The binder covers a largely helical surface of an Asp23/Gls24 family envelope stress response protein from the Terrabacteria group. Part of this surface is a hydrophobic patch, and beside it a loop and a strand offer backbone groups for hydrogen bonding. All structures and binding effects described here are computed, and none is an experimental measurement.

Target sequence: MGEEILLEGLGVAPSVLETIATLAAEGVEGVAAVSSRPVAGLVGKQSSRGVSVEVGDGGALSVAVHVTVLYGKPLRQVAEDVKAAIADAMRAQTGHEVGAVDVFIDGIVFPEQ

Starting nanobody (VHH): QVQLQESGGGLVQAGGSLRLSCAASGSNFLIKGMGWYRQAPGKQRELVAHSLNPDRLTYADSVKGRFTISRDNAKNTVYLQMNSLKPEDTAVYYCNAELFTILSGIQDYWGQGTQVTVSS

Structure prediction before any mutation:
């Protein structure tokens, strides 16, 4: 039982949108992982994933994503690349534009010894 | 329709090098990961190297220090640079891609395989 987000008259499960955002973020150079922390703000649902997607007025998507970043990577550039990757993936996979992406860097992952 | 196109295999003397390439093509997929597996006659297919993204790399112990996986996300292509090749590296090398589409979810795709033969 979850809320579907209506896209052009078709229902898209929130978990599909979350999967798209997660894969897009995890593909970016410097990203270690999308965090498993809950993402506040998803109405009527709590997620153990570090991503949430909401549909705003006019159908544009708003995405919040929590990532960990590899040691030594430029954090601002990683965040910008994550935003771009999510926007591109949402457009390609769903046809919807992303109005906002909030990227939270929850920590740094150091290389194993 | 997703396709994986491998190239770069062949015959080489021990101590030599080869570079394998694998490009994923098709429409409307996201890459979860790409990698290389190998299978020698009579043996199980085994992981050689895997790239979750350009910086998250995994190697089998038997190839560490000799093989390098790299990934070009713009081209949806994964490479395997194989140096200091040994006869025991002889196998068919398979490209693997874990791809997401809205219609099928996350699925594994495999290339046709490319033969690598290392002579002593």
């Amino acid at each position: 039982m979850g809320e579907e987000i209506l896209l052009e008259g078709l229902g898209v499960a929130p978990s599909v949108l979350e999967t798209i955002a997660t894969l897009a973020a995890e593909g970016v150079e410097g990203v270690a992982a999308v965090s498993s922390r809950p993402v506040a703000g998803l109405v009527g649902k709590q997620s153990s994933r570090g991503v949430s997607v909401e549909v705003g007025d006019g159908g544009a998507l708003s995405v919040a994503v929590h990532v960990t970043v590899l040691y030594g990577k430029p954090l601002r550039q990683v965040a910008e690349d994550v935003k771009a990757a999510i926007a591109d993936a949402m457009r390609a996979q769903t046809g919807h534009e992303v109005g906002a992406v909030d990227v939270f860097i929850d920590g740094i992952v150091f290389p194993e010894q | 329709q997703v396709q994986l196109q491998e190239s770069g295999g062949g015959l080489v003397q021990a101590g030599g090098s080869l570079r394998l390439s694998c490009a994923a093509s098709g429409s409307n997929f996201l890459i979860k990961g790409m990698g290389w597996y190998r299978q020698a006659p009579g043996k199980q297919r085994e992981l050689v190297a895997h790239s979750l993204n350009p910086d998250r790399l995994t190697y089998a112990d038997s190839v560490k220090g000799r093989f390098t996986i790299s990934r070009d996300n713009a081209k949806n292509t994964v490479y395997l640079q194989m140096n200091s090749l040994k006869p025991e590296d002889t196998a068919v090398y398979y490209c693997n891609a874990e791809l997401f589409t809205i219609l099928s979810g996350i699925q594994d795709y495999w290339g046709q395989g490319t033969q690598v033969t290392v002579s002593s």

Numbering is sequential along each chain and follows no antibody scheme. Binder residues Leu30 and Lys32 (CDR1) and Phe100 and Ile102 (CDR3) lie on the helices, while CDR2 meets the target loop around Gly30. Each mutant is made from the baseline, the best design so far, and compared with it. Its edits carry forward only if it becomes the new baseline.

## Mutant 1: F100L and I102V

Both edits shrink CDR3 side chains. Binder Phe100 rests on target Thr19, Ile20 and Leu23, and Ile102 on target Ile20 and Gln93. The pair is likely a large setback for predicted binding. The binder can no longer be placed reliably, perhaps because too much hydrophobic surface is lost, though neither edit can be singled out.

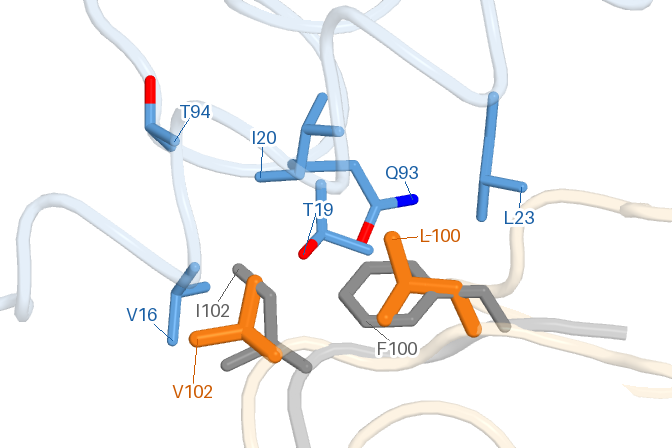
F100L and I102V near target Thr19, Ile20, Leu23 and Gln93, with old side chains gray, new ones orange and target residues blue. Throughout, dashed lines are the polar contacts of just the one model drawn; some don't hold up in repeat predictions, and the text doesn't count them.

## Mutant 2: D55E and I102Y

Binder Asp55, in CDR2, forms a salt bridge with target Lys73, hydrogen bonds to the Gly30 backbone and touches Leu70, close to the like-charged Glu29. Ile102 meets target Ile20 and Gln93. The predicted effect on binding is unfavorable. Glu55 retains only target Leu70, while Tyr102 reaches target Leu10 and Val12. The longer acid may misplace its carboxylate, but the tyrosine could also contribute.

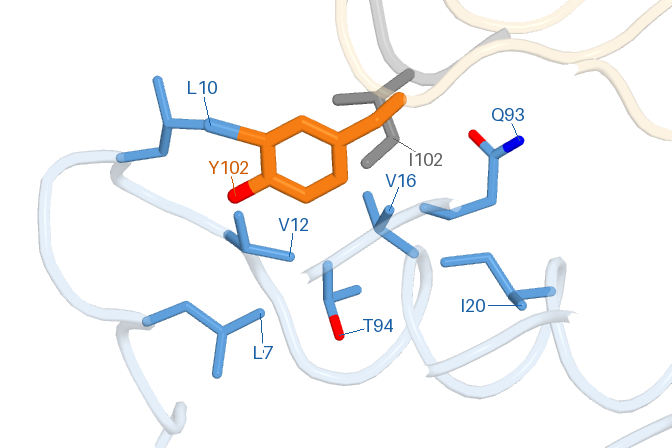
I102Y with target Leu10, Val12, Ile20 and Gln93.

## Mutant 3: L30I

Binder Leu30 sits among target Ile20, Leu23, Ala89 and Gln93. In the model, L30I appears to be neutral. Isoleucine keeps the same partners, suggesting that the site accepts different branching at this size.

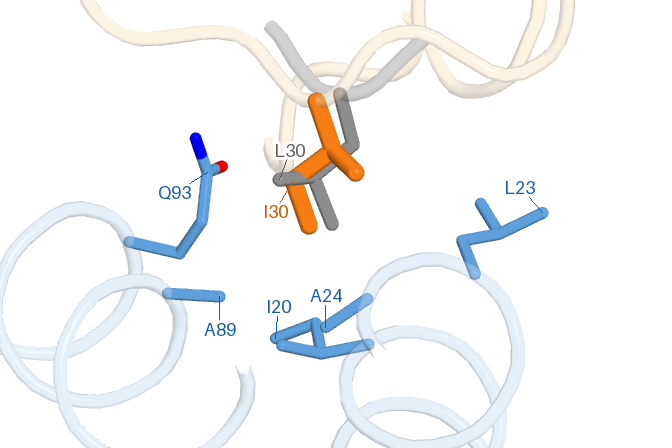
L30I among target Ile20, Leu23, Ala89 and Gln93.

## Mutant 4: I102L

Binder Ile102 lies against target Ile20 and Gln93. For predicted binding, I102L is likely a wash. Leucine only grazes those residues and Val16, but binder Ile106 now meets target Leu23, which may compensate.

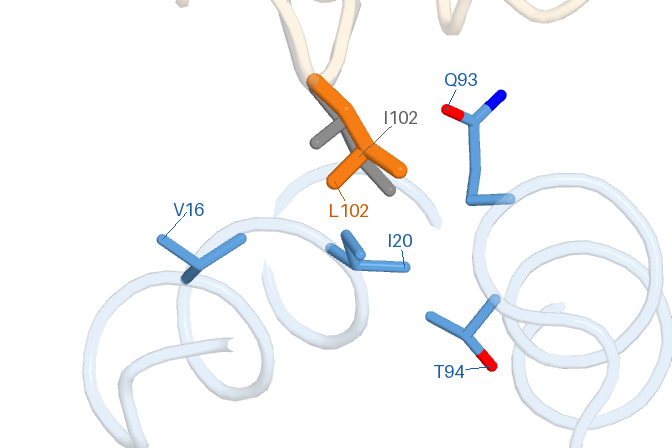
I102L beside target Val16, Ile20 and Gln93.

## Mutant 5: F29D and D55E

Binder Phe29, in CDR1, brushes target Gln93, while Asp55 engages target Gly30, Leu70 and Lys73. The pair is computed to be unfavorable. The binder shifts, leaving Asp29 without a steady partner and Glu55 against target Ala33 and Val109, with a hydrogen bond to Thr68. Both mutants containing D55E lose the salt bridge and fare worse, which casts suspicion on glutamate without isolating it.

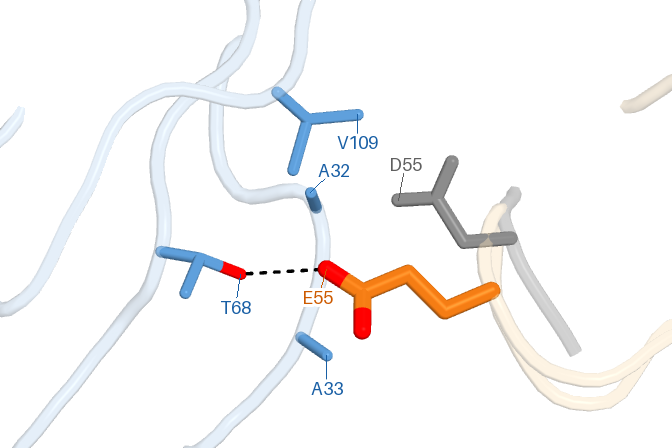
D55E with target Ala33, Thr68 and Val109, the old binder laid onto the new pose.

## Mutant 6: N28T

Binder Asn28, in CDR1, makes a backbone hydrogen bond to target Gln93. As modelled, N28T appears to leave binding unchanged. Threonine gives up that bond and leans on target Ala92, plausibly an even trade.

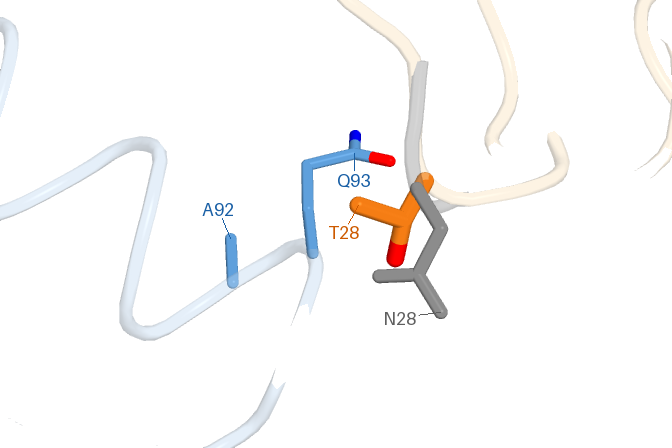
N28T beside target Ala92 and Gln93.

## Mutant 7: L30P and N53V

Binder Leu30 occupies the patch around target Ile20 and Leu23. Asn53, in CDR2, touches target Gly27 and hydrogen bonds to the backbone of Glu26 and Val31. The pair is likely a severe setback for predicted binding, and no dependable pose emerges. Proline may distort CDR1, and a valine side chain cannot hydrogen bond, so either could be responsible.

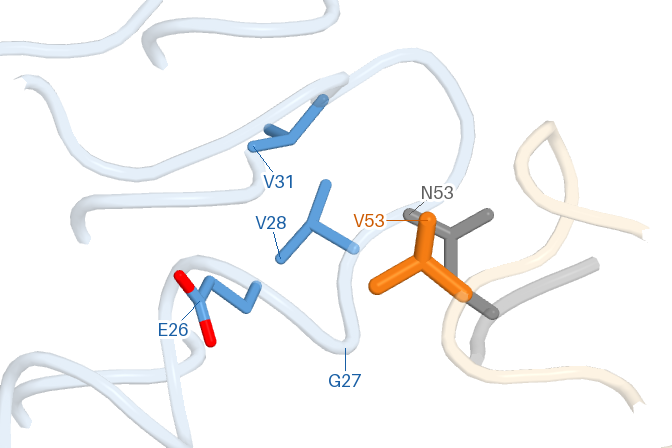
N53V with target Glu26, Gly27 and Val31, the mutant laid onto the earlier design's pose.

## Mutant 8: F29I

Binder Phe29 makes only glancing contact with target Gln93. The edit has essentially no predicted effect. Isoleucine is just as marginal a partner, so the aromatic ring probably adds little to the interface.

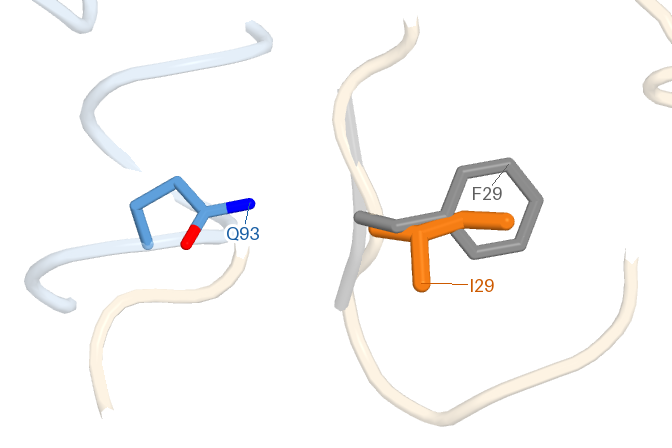
F29I near target Gln93.

## Mutant 9: N28T and D55S

Binder Asn28 bonds to target Gln93, and Asp55 bonds to target Gly30 and Lys73 close to Glu29. By prediction, the pair appears to be neutral. Thr28 meets target Ala92, Ser55 keeps only target Leu70, and binder Asn53 loses its bonds to the target backbone. Relief of the repulsion from Glu29 may offset these losses.

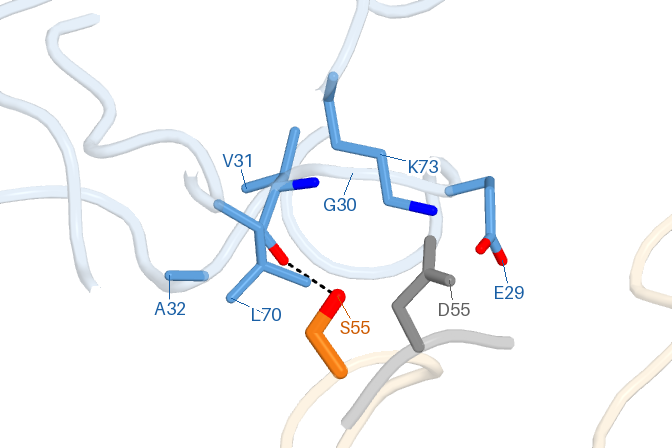
D55S with target Glu29, Gly30, Leu70 and Lys73.

## Mutant 10: N53M and I102F

Binder Asn53 bonds to the backbone of target Glu26 and Val31, and Ile102 touches target Ile20 and Gln93. The pair is likely a setback for computed binding. Phe102 spreads over target Val12, Val16, Gln93 and Thr94, but Met53 only skims target Glu26 and Gly27, and binder Asp55 lets go of target Gly30 and Leu70. The loosened CDR2 may outweigh any added packing.

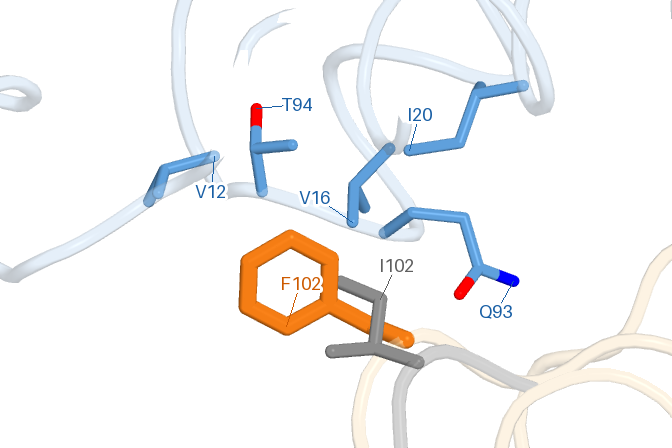
I102F with target Val12, Val16, Gln93 and Thr94.

## Mutant 11: L52I

Binder Leu52, in CDR2, lightly touches target Glu26. The predicted effect is favorable, and this mutant becomes the baseline. Ile52 itself only grazes target Glu26 and Gly27. Neighboring Asn53 gains contact with target Val28, while binder framework residue Asn73 loses its bond to the Gly27 backbone. A side chain branched nearer the backbone may settle CDR2 against the target, an indirect benefit.

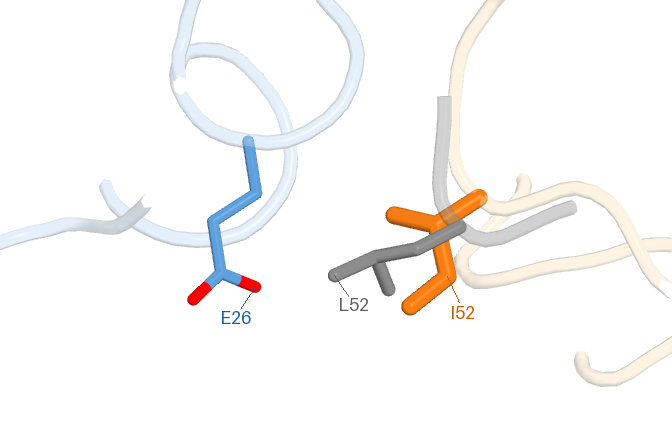
L52I beside target Glu26.

## Mutant 12: I106K

Binder Ile106, in CDR3, has no consistent target contact. In the model, I106K appears to compromise binding severely. Lysine has no such contact either, so the contacts do not explain the result. Ile106 reaches target Leu23 in mutants 4 and 8, which suggests that a charge here may sit too near the hydrophobic patch.

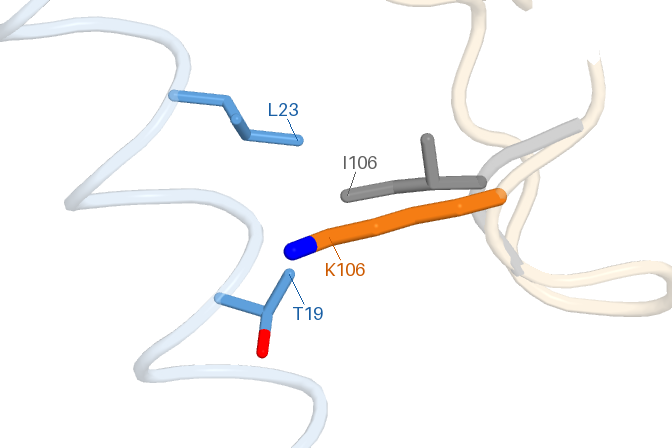
I106K with target Thr19 and Leu23.

## Mutant 13: F29I and N53Y

Binder Phe29 brushes target Gln93, and Asn53 now bonds to the backbone of target Glu26, Val28 and Val31. The pair is likely a major setback for predicted binding. The binder shifts, Ile29 has no steady partner, and Tyr53 scarcely reaches target Glu26. Since F29I alone is neutral on the earlier baseline, the likelier cause is tyrosine, which is probably too bulky to reproduce asparagine's bonds.

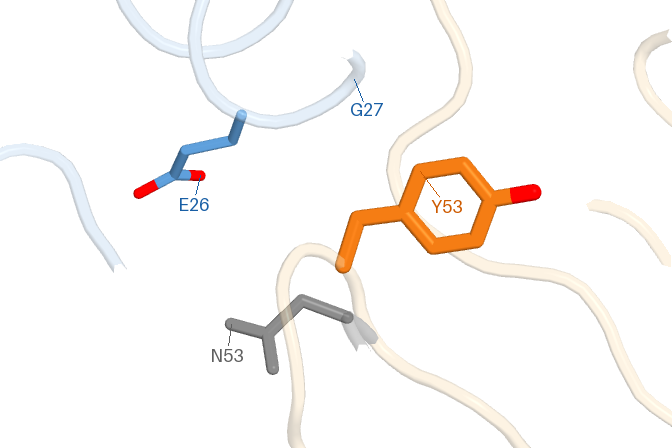
N53Y with target Glu26 and Gly27, the old binder laid onto the new pose.

## Mutant 14: I52V

Binder Ile52 grazes target Glu26 and Gly27. The edit has no appreciable computed effect. Valine makes the same light contacts and shares isoleucine's beta branching, consistent with shape mattering more than size here.

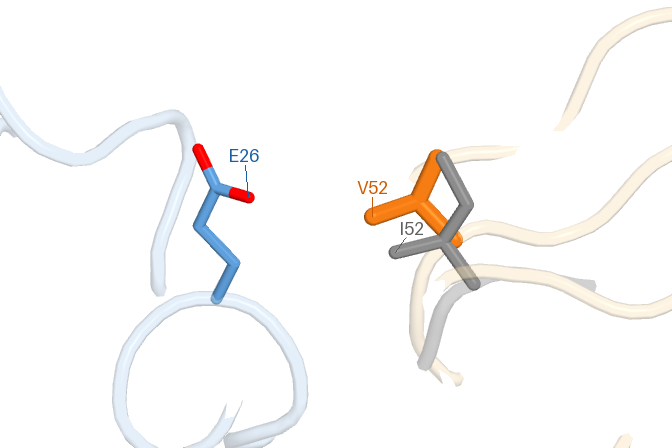
I52V beside target Glu26.

## Mutant 15: L30Y

Binder Leu30 nestles among target Ile20, Leu23, Ala89 and Gln93. As modelled, L30Y appears to compromise binding greatly. The complex has no well-defined arrangement, probably because a site that fits leucine or isoleucine lacks room for a ring with a polar tip.

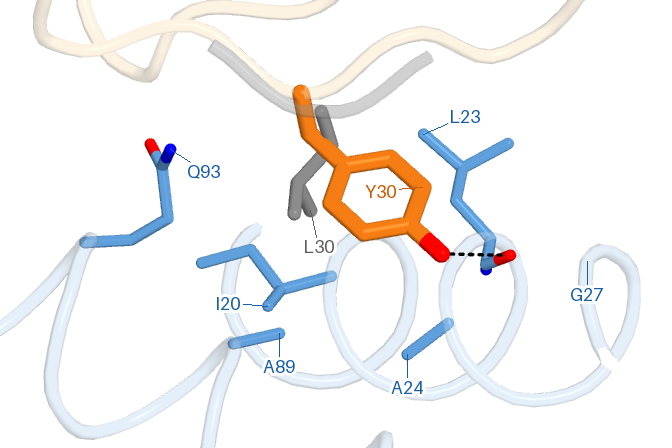
L30Y among target Ile20, Leu23, Ala24, Ala89 and Gln93.

## Mutant 16: L30Y and F100L

Binder Leu30 and Phe100 both cover target Ile20 and Leu23. The pair is likely a large setback for predicted binding. Again the binder finds no reliable placement. A smaller residue at 100 does not rescue the tyrosine, and because L30Y is so damaging alone, the cost of F100L remains unknown.

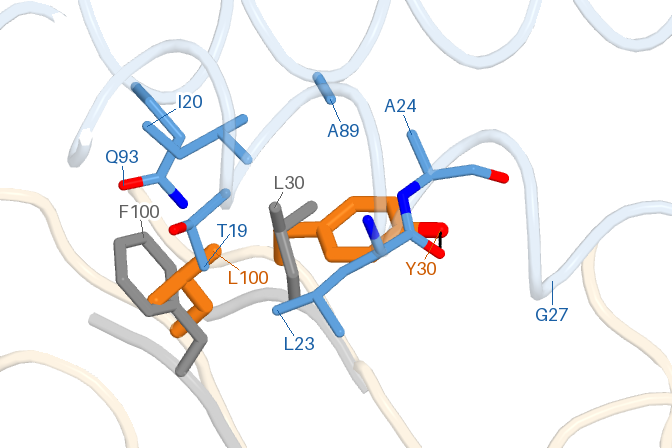
L30Y and F100L with target Thr19, Ile20, Leu23 and Gln93.

## Mutant 17: Q107K

Binder Gln107, in CDR3, makes no lasting contact with the target. No real effect on binding is predicted. Lys107 also stays clear of the target and probably faces solvent, where a charge is easily accommodated.

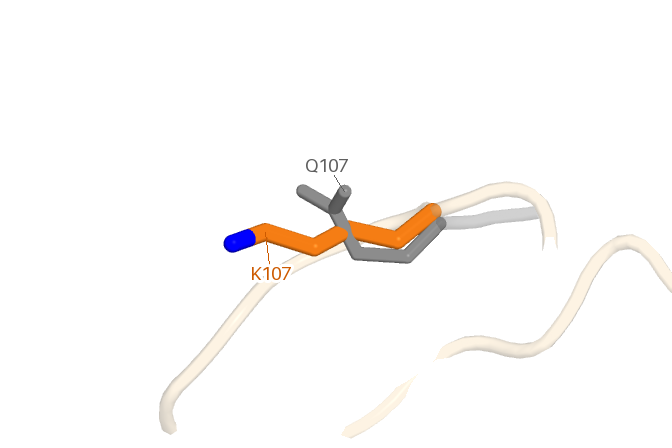
Q107K, with no target residue close enough to be drawn.

## Mutant 18: L30I and D55S

Binder Leu30 contacts target Ile20, Leu23, Ala89 and Gln93, while Asp55 engages target Gly30, Leu70 and Lys73 near Glu29. By prediction, the pair appears to boost binding, and it becomes the baseline. Ile30 keeps leucine's partners, and Ser55 keeps the Gly30 backbone bond while shedding both the salt bridge and the repulsion. Binder Asn73 regains its bond to target Gly27, and Ile102 reaches target Val12 and Val16. Neither edit helps in its earlier setting (mutants 3 and 9), so the gain may depend on their combination or on Ile52.

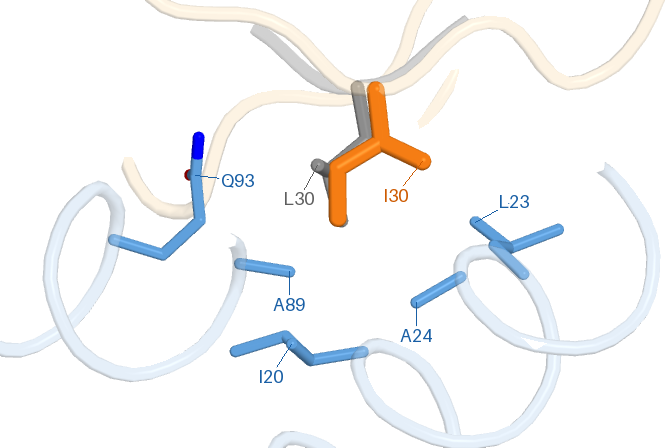
L30I with target Ile20, Leu23, Ala89 and Gln93.

## The best design and what the target favors

The best design is mutant 18, which carries L30I, L52I and D55S. It is predicted to bind better than the starting nanobody, and its interface is modelled with confidence.

Final sequence: QVQLQESGGGLVQAGGSLRLSCAASGSNFIIKGMGWYRQAPGKQRELVAHSINPSRLTYADSVKGRFTISRDNAKNTVYLQMNSLKPEDTAVYYCNAELFTILSGIQDYWGQGTQVTVSS

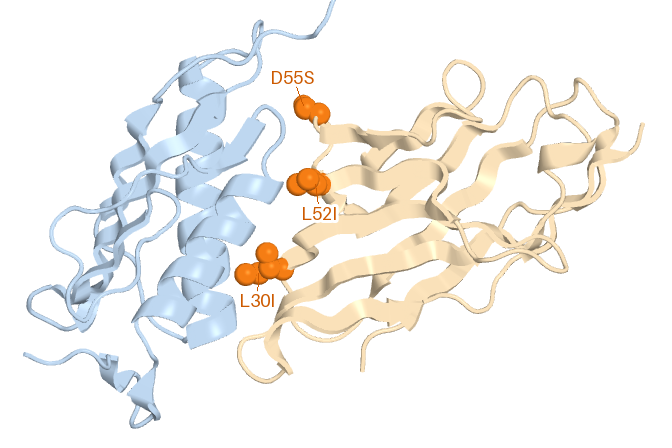
The final complex, with the target pale blue, the binder pale orange and the side chains that differ from the start as orange spheres.

On the target's helices, the predictions favor well-fitted hydrophobic side chains. Binder position 30 suits isoleucine or leucine against target Ile20, Leu23 and Ala89, with Phe100 alongside, although Phe100 is never varied alone. Position 102 accepts isoleucine or leucine, and the mutants with aromatic residues there fare worse, though each carries a second edit. Ile106 is best kept beside target Leu23.

At the target's loop, the predictions favor small polar side chains that bond to backbone: asparagine at binder position 53 and, in the final combination, serine at 55, with beta-branched isoleucine or valine at 52. The salt bridge to target Lys73 appears dispensable, and the binder tolerates N28T, F29I and Q107K. The predictions argue most directly against tyrosine at 30 and lysine at 106. From paired edits, they also caution against proline at 30, hydrophobic or aromatic residues at 53, glutamate at 55, aspartate at 29, and shrinking positions 100 and 102 together.